# Mutations in a minibinder against a dCTP deaminase domain-containing protein

The target was a dCTP deaminase domain-containing protein from uncultured Duncaniella sp.

Target sequence: MDEFKIIDFGAKQLPVRMHDEDAGLDIFAPYDFTVRPHRCVVVELGFGVLLPPGYQASTKPRGSRGTKGLIPVDNPIDSNYRGVAHAVMWNVSENSITVREGERFCQLVVTPCVLGDWPVIKPTDAPESDRGTDGYGSTD

Starting binder sequence: SKELKKAFEKALDKLADYTDPEFQKQSRKNFEKLDPEQQELLIQETPKLLKIVEKKEKKEEKKEKR

This is the structural model for those sequences.
Amino acid sequence: MDEFKIIDFGAKQLPVRMHDEDAGLDIFAPYDFTVRPHRCVVVELGFGVLLPPGYQASTKPRGSRGTKGLIPVDNPIDSNYRGVAHAVMWNVSENSITVREGERFCQLVVTPCVLGDWPVIKPTDAPESDRGTDGYGSTD
Amino acid sequence: SKELKKAFEKALDKLADYTDPEFQKQSRKNFEKLDPEQQELLIQETPKLLKIVEKKEKKEEKKEKR
Repeated sequence: MDEFKIIDFGAKQLPVRMHDEDAGLDIFAPYDFTVRPHRCVVVELGFGVLLPPGYQASTKPRGSRGTKGLIPVDNPIDSNYRGVAHAVMWNVSENSITVREGERFCQLVVTPCVLGDWPVIKPTDAPESDRGTDGYGSTD
Repeated sequence: SKELKKAFEKALDKLADYTDPEFQKQSRKNFEKLDPEQQELLIQETPKLLKIVEKKEKKEEKKEKR
């Protein structure tokens, strides 16, 4: 089953893809929060995600205007996590930054990830790459 | 349950330095609405979050002393 869903944990504004080709869903601040210079704050987002196996979700920066200097710290959401999501926001600037409730401050990006334990091989067991020779020729 | 609520309050206390008061209010309200499986997931997420923020802030503190 390849369904991607948002789990509503009481968020006032659920994440949305603003434009059809945007890489992620915009995330809205669930309440006012302030991050002092060089500090981090945890934000409880009020939603979770339902992901098929082989996908992860993470918070990524938005295009710069609303939250310059405020960067989400990498914290992947695994496909087996069904709880409320959190963002960890790091202020890399020299100024306090306040995000107002309802302001978009990061985005949720879902990407594939390859699961399972990967077999380990020696260099001598790695297949040689093609050198431009086509073994099956033209089919037309 | 009383055991889950006690664990949750302990988790909130550990995160206090990295959260706004509105976070505390909203998280308690939401916790009470969650079923026990979701309550447990929320509690289990806290150590991961704490590890992230403490590591980042410890690195920033050392940078400032130099």

All structures and effects on binding were computed with a model rather than measured.

## L15A/E60A

The L15A/E60A candidate was expected to bind the target far more weakly than the starting design, which remained the running best. Binder L15, in helix 1, had only grazed target V42, while binder E60, in helix 3, had rested against target H38. With both shortened to alanine, the binder could not be placed reliably on the target. Lost packing within the binder or at the interface may have been responsible, but the two mutations were not tested separately.

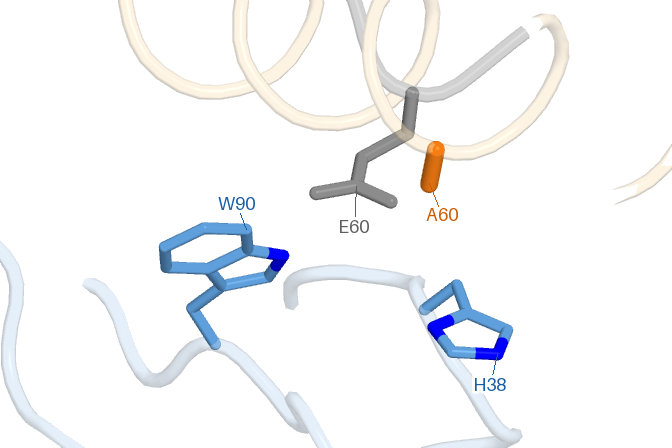
E60A near target H38 and W90, with the old side chain in gray, the new one in orange and the target residues in blue. Throughout, dashed lines are the polar contacts of just the one model drawn; only those that persist from model to model count as bonds in the text.

## E45H

E45H was evaluated for its effect on binding, and the prediction was strongly unfavorable. Binder E45, in helix 3, had lain against target Y81, whereas the histidine candidate had no dependable bound structure. Histidine replaces a flexible, negatively charged side chain with a mostly neutral ring, so either shape or charge could have mattered. E45 was retained.

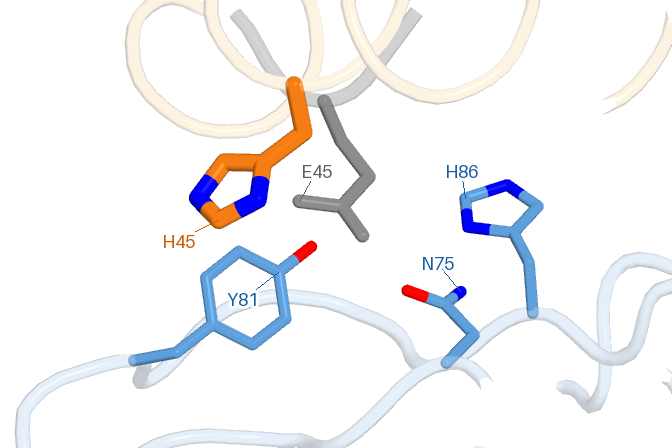
E45H laid onto the earlier design's pose, with target N75, Y81 and H86.

## L41N

The binder was changed by L41N, and a large predicted impairment of binding followed. In helix 3, binder L41 had covered the target loop residues R82 and G83. Asparagine only brushed target Y81 and R82, and nearby binder Q38 lost both its packing on target F9 and its hydrogen bond to the backbone of target R82. The nonpolar leucine, which was kept, probably helped seat this end of the helix in a way that a smaller, polar amide could not.

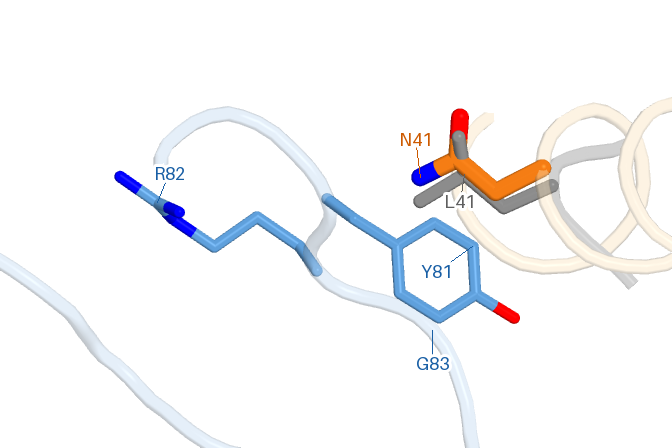
L41N beside target Y81, R82 and G83.

## F23H

The F23H candidate was compared with the running best, and its predicted binding was judged far worse. Binder F23, in helix 2, had spanned target Y31 and the strand residues V42, V43 and E44. Histidine left the model without a trustworthy arrangement of the complex. Although also aromatic, it is smaller and more polar, and was likely a poor cover for this largely nonpolar patch. The mutation was dropped.

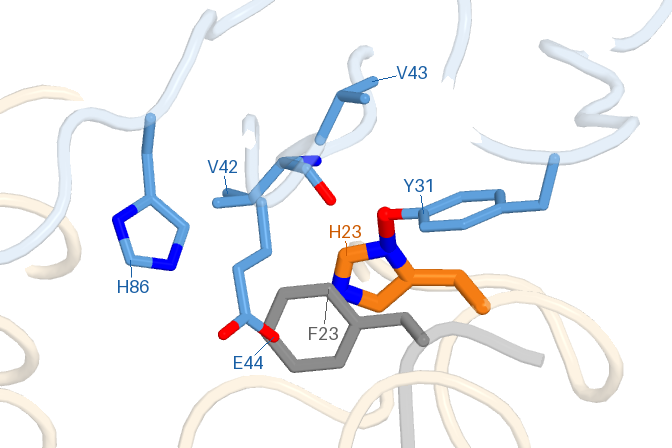
F23H among target Y31, V42, V43, E44 and H86.

## E22R

With E22R, binding was expected to decrease sharply relative to the running best. Binder E22, in helix 2, had leaned on target Y31, and after the mutation the binder's position became uncertain. The charge reversal or the extra length of arginine may have been at fault, but the original contact did not explain so large an effect. The starting design stayed in place.

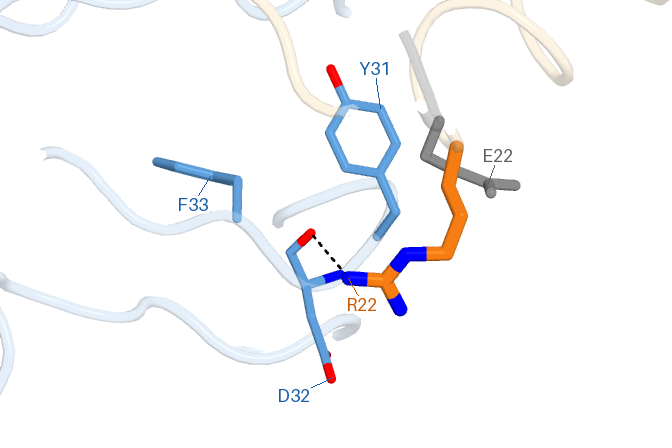
E22R near target Y31, D32 and F33.

## D20E

The D20E candidate was expected to bind about as tightly as the running best. Binder D20, in the loop before helix 2, had touched target F33. The longer glutamate kept that contact, reached target Y31 and hydrogen-bonded to the backbone of target T34. Elsewhere, binder L41 met target Y81, and binder E60 gained hydrogen bonds to target H38 and W90. The added contacts did not amount to a predicted benefit, and D20E was not carried forward.

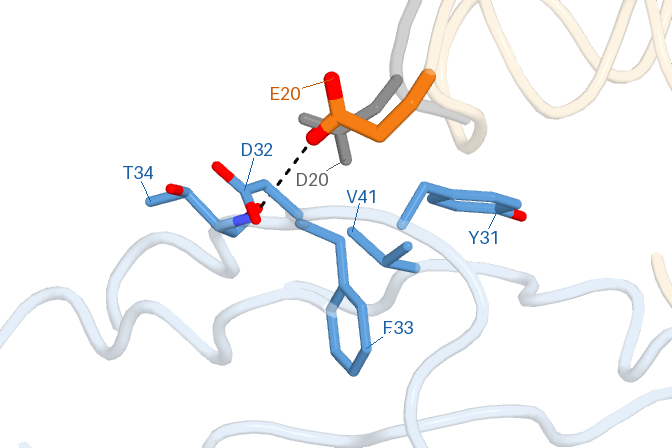
D20E with target Y31, D32, F33, T34 and V41.

## S27A

S27A was assessed for its effect on binding, and the computed verdict was unfavorable. Binder S27, in helix 2, had hydrogen-bonded to target E44. Alanine, lacking the hydroxyl, bonded to that residue through its backbone instead. Packing was also lost between binder F23 and target Y31, binder Q38 and target F9, and binder L41 and target R82. These scattered losses suggested a shift in how the binder sat, and serine was kept.

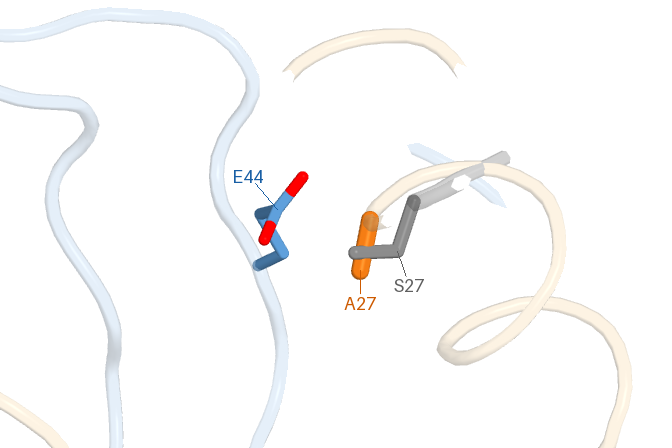
S27A opposite target E44.

## K56I

K56I was introduced into the binder, and the predicted result was enhanced binding. Binder K56, in helix 3, had lain against target C40, V73 and W90, and isoleucine met the same residues. A branched hydrocarbon plausibly suited this hydrophobic patch better than a charged lysine.

The backbone of binder D17 also gained a hydrogen bond to target R39, and binder E60 bonded to target H38 and W90. Those E60 bonds had appeared with D20E without benefit, so they seemed a less likely explanation. The K56I candidate became the running best.

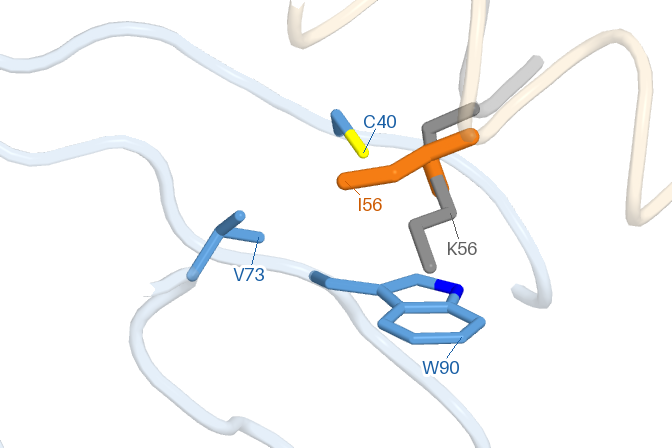
K56I with target C40, V73 and W90.

## E45H on the K56I background

E45H was weighed against the new running best, and its modelled binding was judged far worse. Here binder E45 had contacted target H86 as well as Y81. With histidine, once again, no reliable complex emerged. The isoleucine farther along helix 3 evidently could not compensate, and only K56I was carried forward.

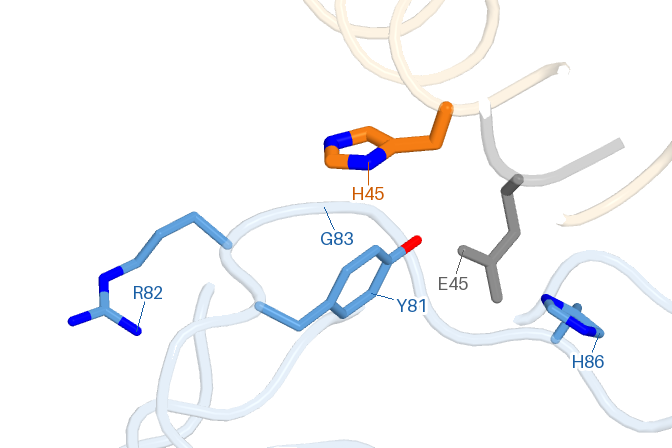
E45H near target Y81, R82, G83 and H86.

## E60S

With E60S, binding was expected to stay about level with the running best. Binder E60 had packed against and hydrogen-bonded to target H38 and W90, whereas the short serine scarcely reached H38. Losing these interactions at little cost suggested that they contributed little overall, perhaps because water competes well for exposed polar groups. The running best kept E60.

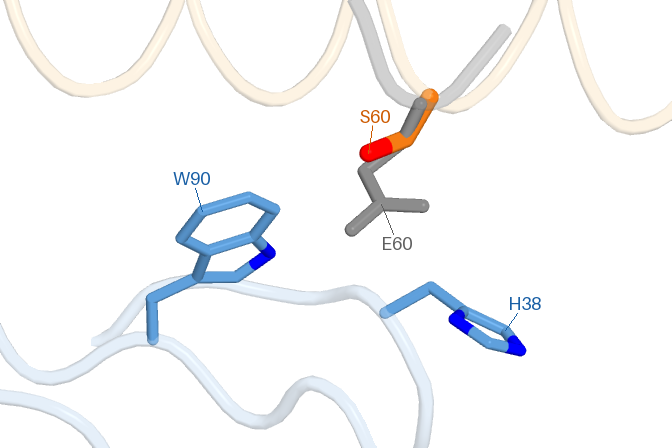
E60S beside target H38 and W90.

## E60L

The E60L candidate was expected to bind more weakly than the running best. Leucine still lay against target H38, but gave up the glutamate's hydrogen bonds and its contact with target W90. Serine had lost these too without a penalty, so the missing bonds alone were an insufficient explanation. More likely, a bulky nonpolar group suited the site less well than a polar one. The mutation was set aside.

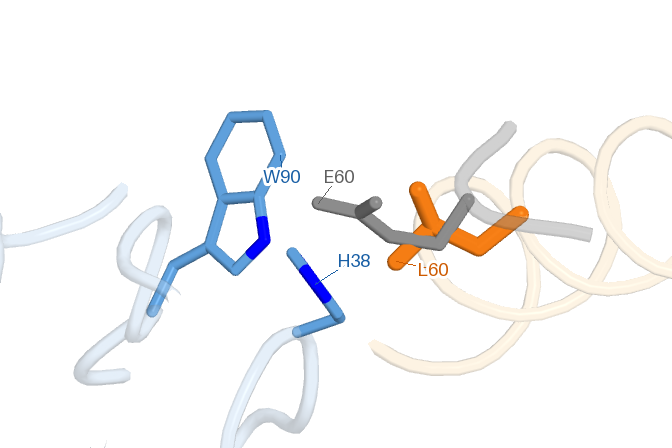
E60L beside target H38 and W90.

## V53N

V53N was evaluated for its effect on binding, and the prediction was strongly unfavorable. Binder V53, a turn from I56 in helix 3, had sat against the target strand residues C40 and V88. The asparagine candidate could not be positioned with confidence. Burying an amide against these nonpolar side chains would probably strip it of water without supplying good hydrogen-bond partners. Valine was retained.

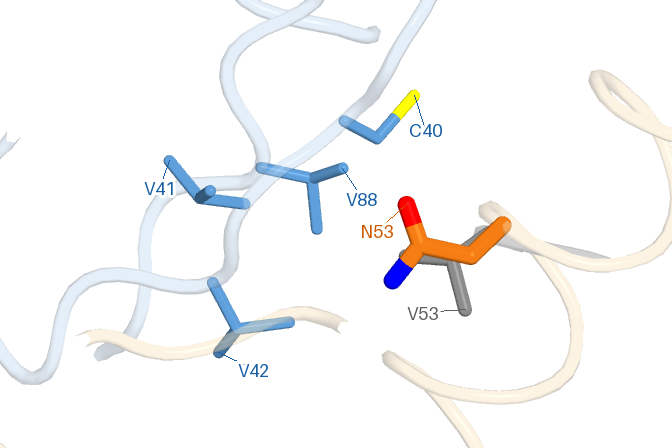
V53N laid onto the earlier design's pose, with target C40, V41, V42 and V88.

## T46Y

The binder was changed by T46Y, and a predicted enhancement of binding followed. Binder T46, in helix 3, had made no consistent contact with the target. The much longer tyrosine reached target E44 and hydrogen-bonded to it.

The surrounding contacts rearranged as well. Binder F23 gained packing on target H86, and binder Q26 bonded to the backbone of target E44. Binder S27 and N30 lost their hydrogen bonds to E44, as did the backbone of binder D17 to target R39. Tyrosine may have helped by filling space while offering the target glutamate a new partner. K56I/T46Y became the running best.

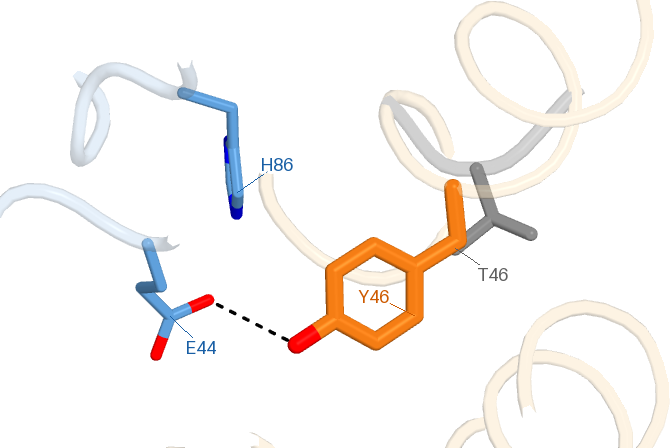
T46Y with target E44 and H86.

## D20M/E64R

The D20M/E64R candidate was compared with the running best, and its predicted binding was judged better. In the binder loop, D20 had touched only target F33, whereas methionine lay against both Y31 and F33. Near the end of helix 3, binder E64 had skimmed target H38, and arginine made fuller contact with it.

Methionine's flexible, sulfur-containing chain suits aromatic rings, and arginine can stack against histidine. Either or both could have supplied the gain, since neither was tested alone. Both joined K56I and T46Y in the running best.

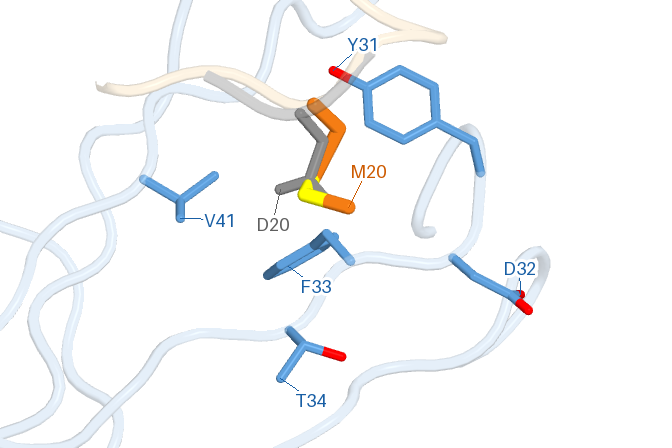
D20M with target Y31, D32, F33, T34 and V41.

## E45H on the D20M/T46Y/K56I/E64R background

With E45H added, binding was expected to fall far below that of the running best. This time the complex could be modelled: binder E45 had contacted target Y81, and histidine contacted both Y81 and H86. Binder N30 also regained its hydrogen bond to target E44. These contacts did not explain the loss. Its recurrence on three backgrounds suggested that the charge, flexibility or helix-forming tendency of glutamate mattered, and E45 stayed.

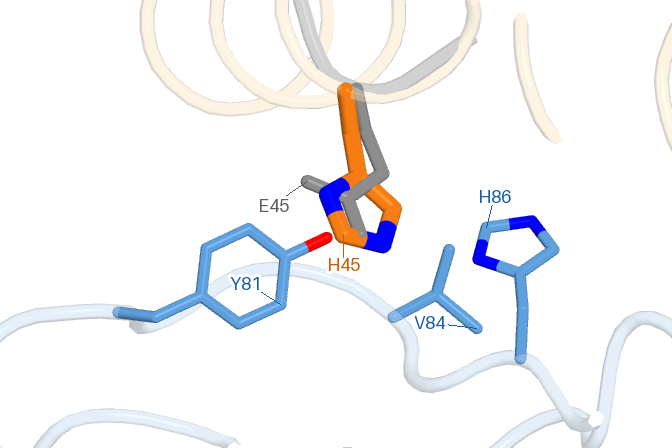
E45H near target Y81, V84 and H86.

## L42Q

The L42Q candidate was expected to bind more weakly than the running best. Binder L42, in helix 3, had made only glancing contact with target E44, V84 and H86, and glutamine still brushed E44 and V84. The larger changes lay elsewhere. Binder Q38 lost its hold on target F9 and the R82 backbone, while binder S27 and N30 replaced Y46 as hydrogen-bond partners of target E44. Leucine, which was kept, may have supported the interface by holding its neighbors in position.

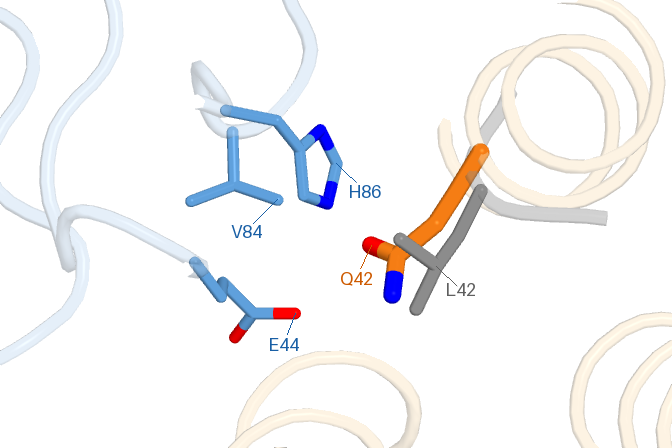
L42Q with target E44, V84 and H86.

## S27A/E60D

S27A/E60D was assessed for its effect on binding, and the computed verdict was strongly unfavorable. Binder S27 had been in only faint contact with target E44. In the candidate, the A27 backbone and binder N30 hydrogen-bonded to E44, and binder Y46 no longer did. At binder position 60, the shorter aspartate kept the packing on target H38 and W90 and the hydrogen bond to H38, but lost the bond to W90.

S27A had been unfavorable on the starting design and E60S had been tolerated, which cast some suspicion on S27A. However, E60D was never tested alone, so their shares remained unknown. Neither was carried forward.

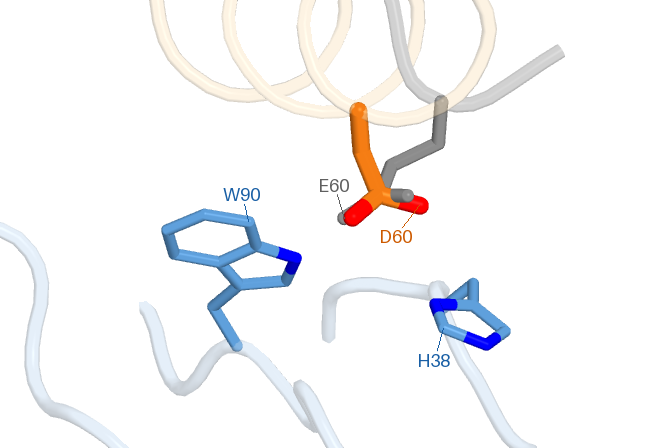
E60D beside target H38 and W90.

## D20M/T46Y/K56I/E64R

The best design overall carried D20M/T46Y/K56I/E64R. It was predicted to bind far better than the starting design, and its interface was modelled with confidence.

Final binder sequence: SKELKKAFEKALDKLADYTMPEFQKQSRKNFEKLDPEQQELLIQEYPKLLKIVEKIEKKEEKKRKR

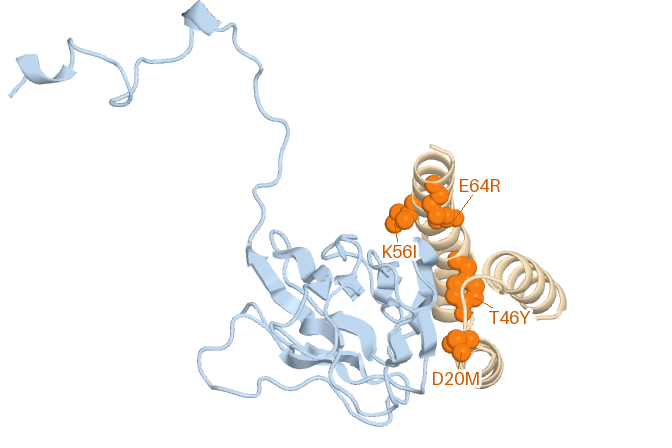
The whole final complex, with the target in pale blue, the binder in pale orange and the side chains changed by D20M/T46Y/K56I/E64R as orange spheres.

## What the predictions favored

Along binder helix 3, the predictions favored nonpolar side chains: I56 against target C40, V73 and W90, V53 against target C40, and L41 against target R82, with L42 in apparent support. Binder L49 and I52 extended this face but were not varied. In helix 2 and the preceding loop, they favored phenylalanine at binder position 23, over the target strand from V42 to E44. Binder M20, on target Y31 and F33, and R64, on target H38, were favored as a pair.

Among polar residues, the predictions favored binder Y46 reaching target E44, glutamates at positions 22 and 45 beside target Y31 and Y81 respectively, and serine at 27. Binder position 60 accepted either glutamate or serine. The final model also retained untested polar links: the backbone hydrogen bond between binder Y18 and target V42, the bond from binder Q38 to the target R82 backbone, and the salt bridge between binder E57 and target R39.

The changes to avoid in the binder, according to the predictions, were the polar replacements tried at positions 23, 41, 42 and 53, along with histidine at 45, arginine at 22, alanine at 27, leucine at 60, and the L15A/E60A and S27A/E60D pairs.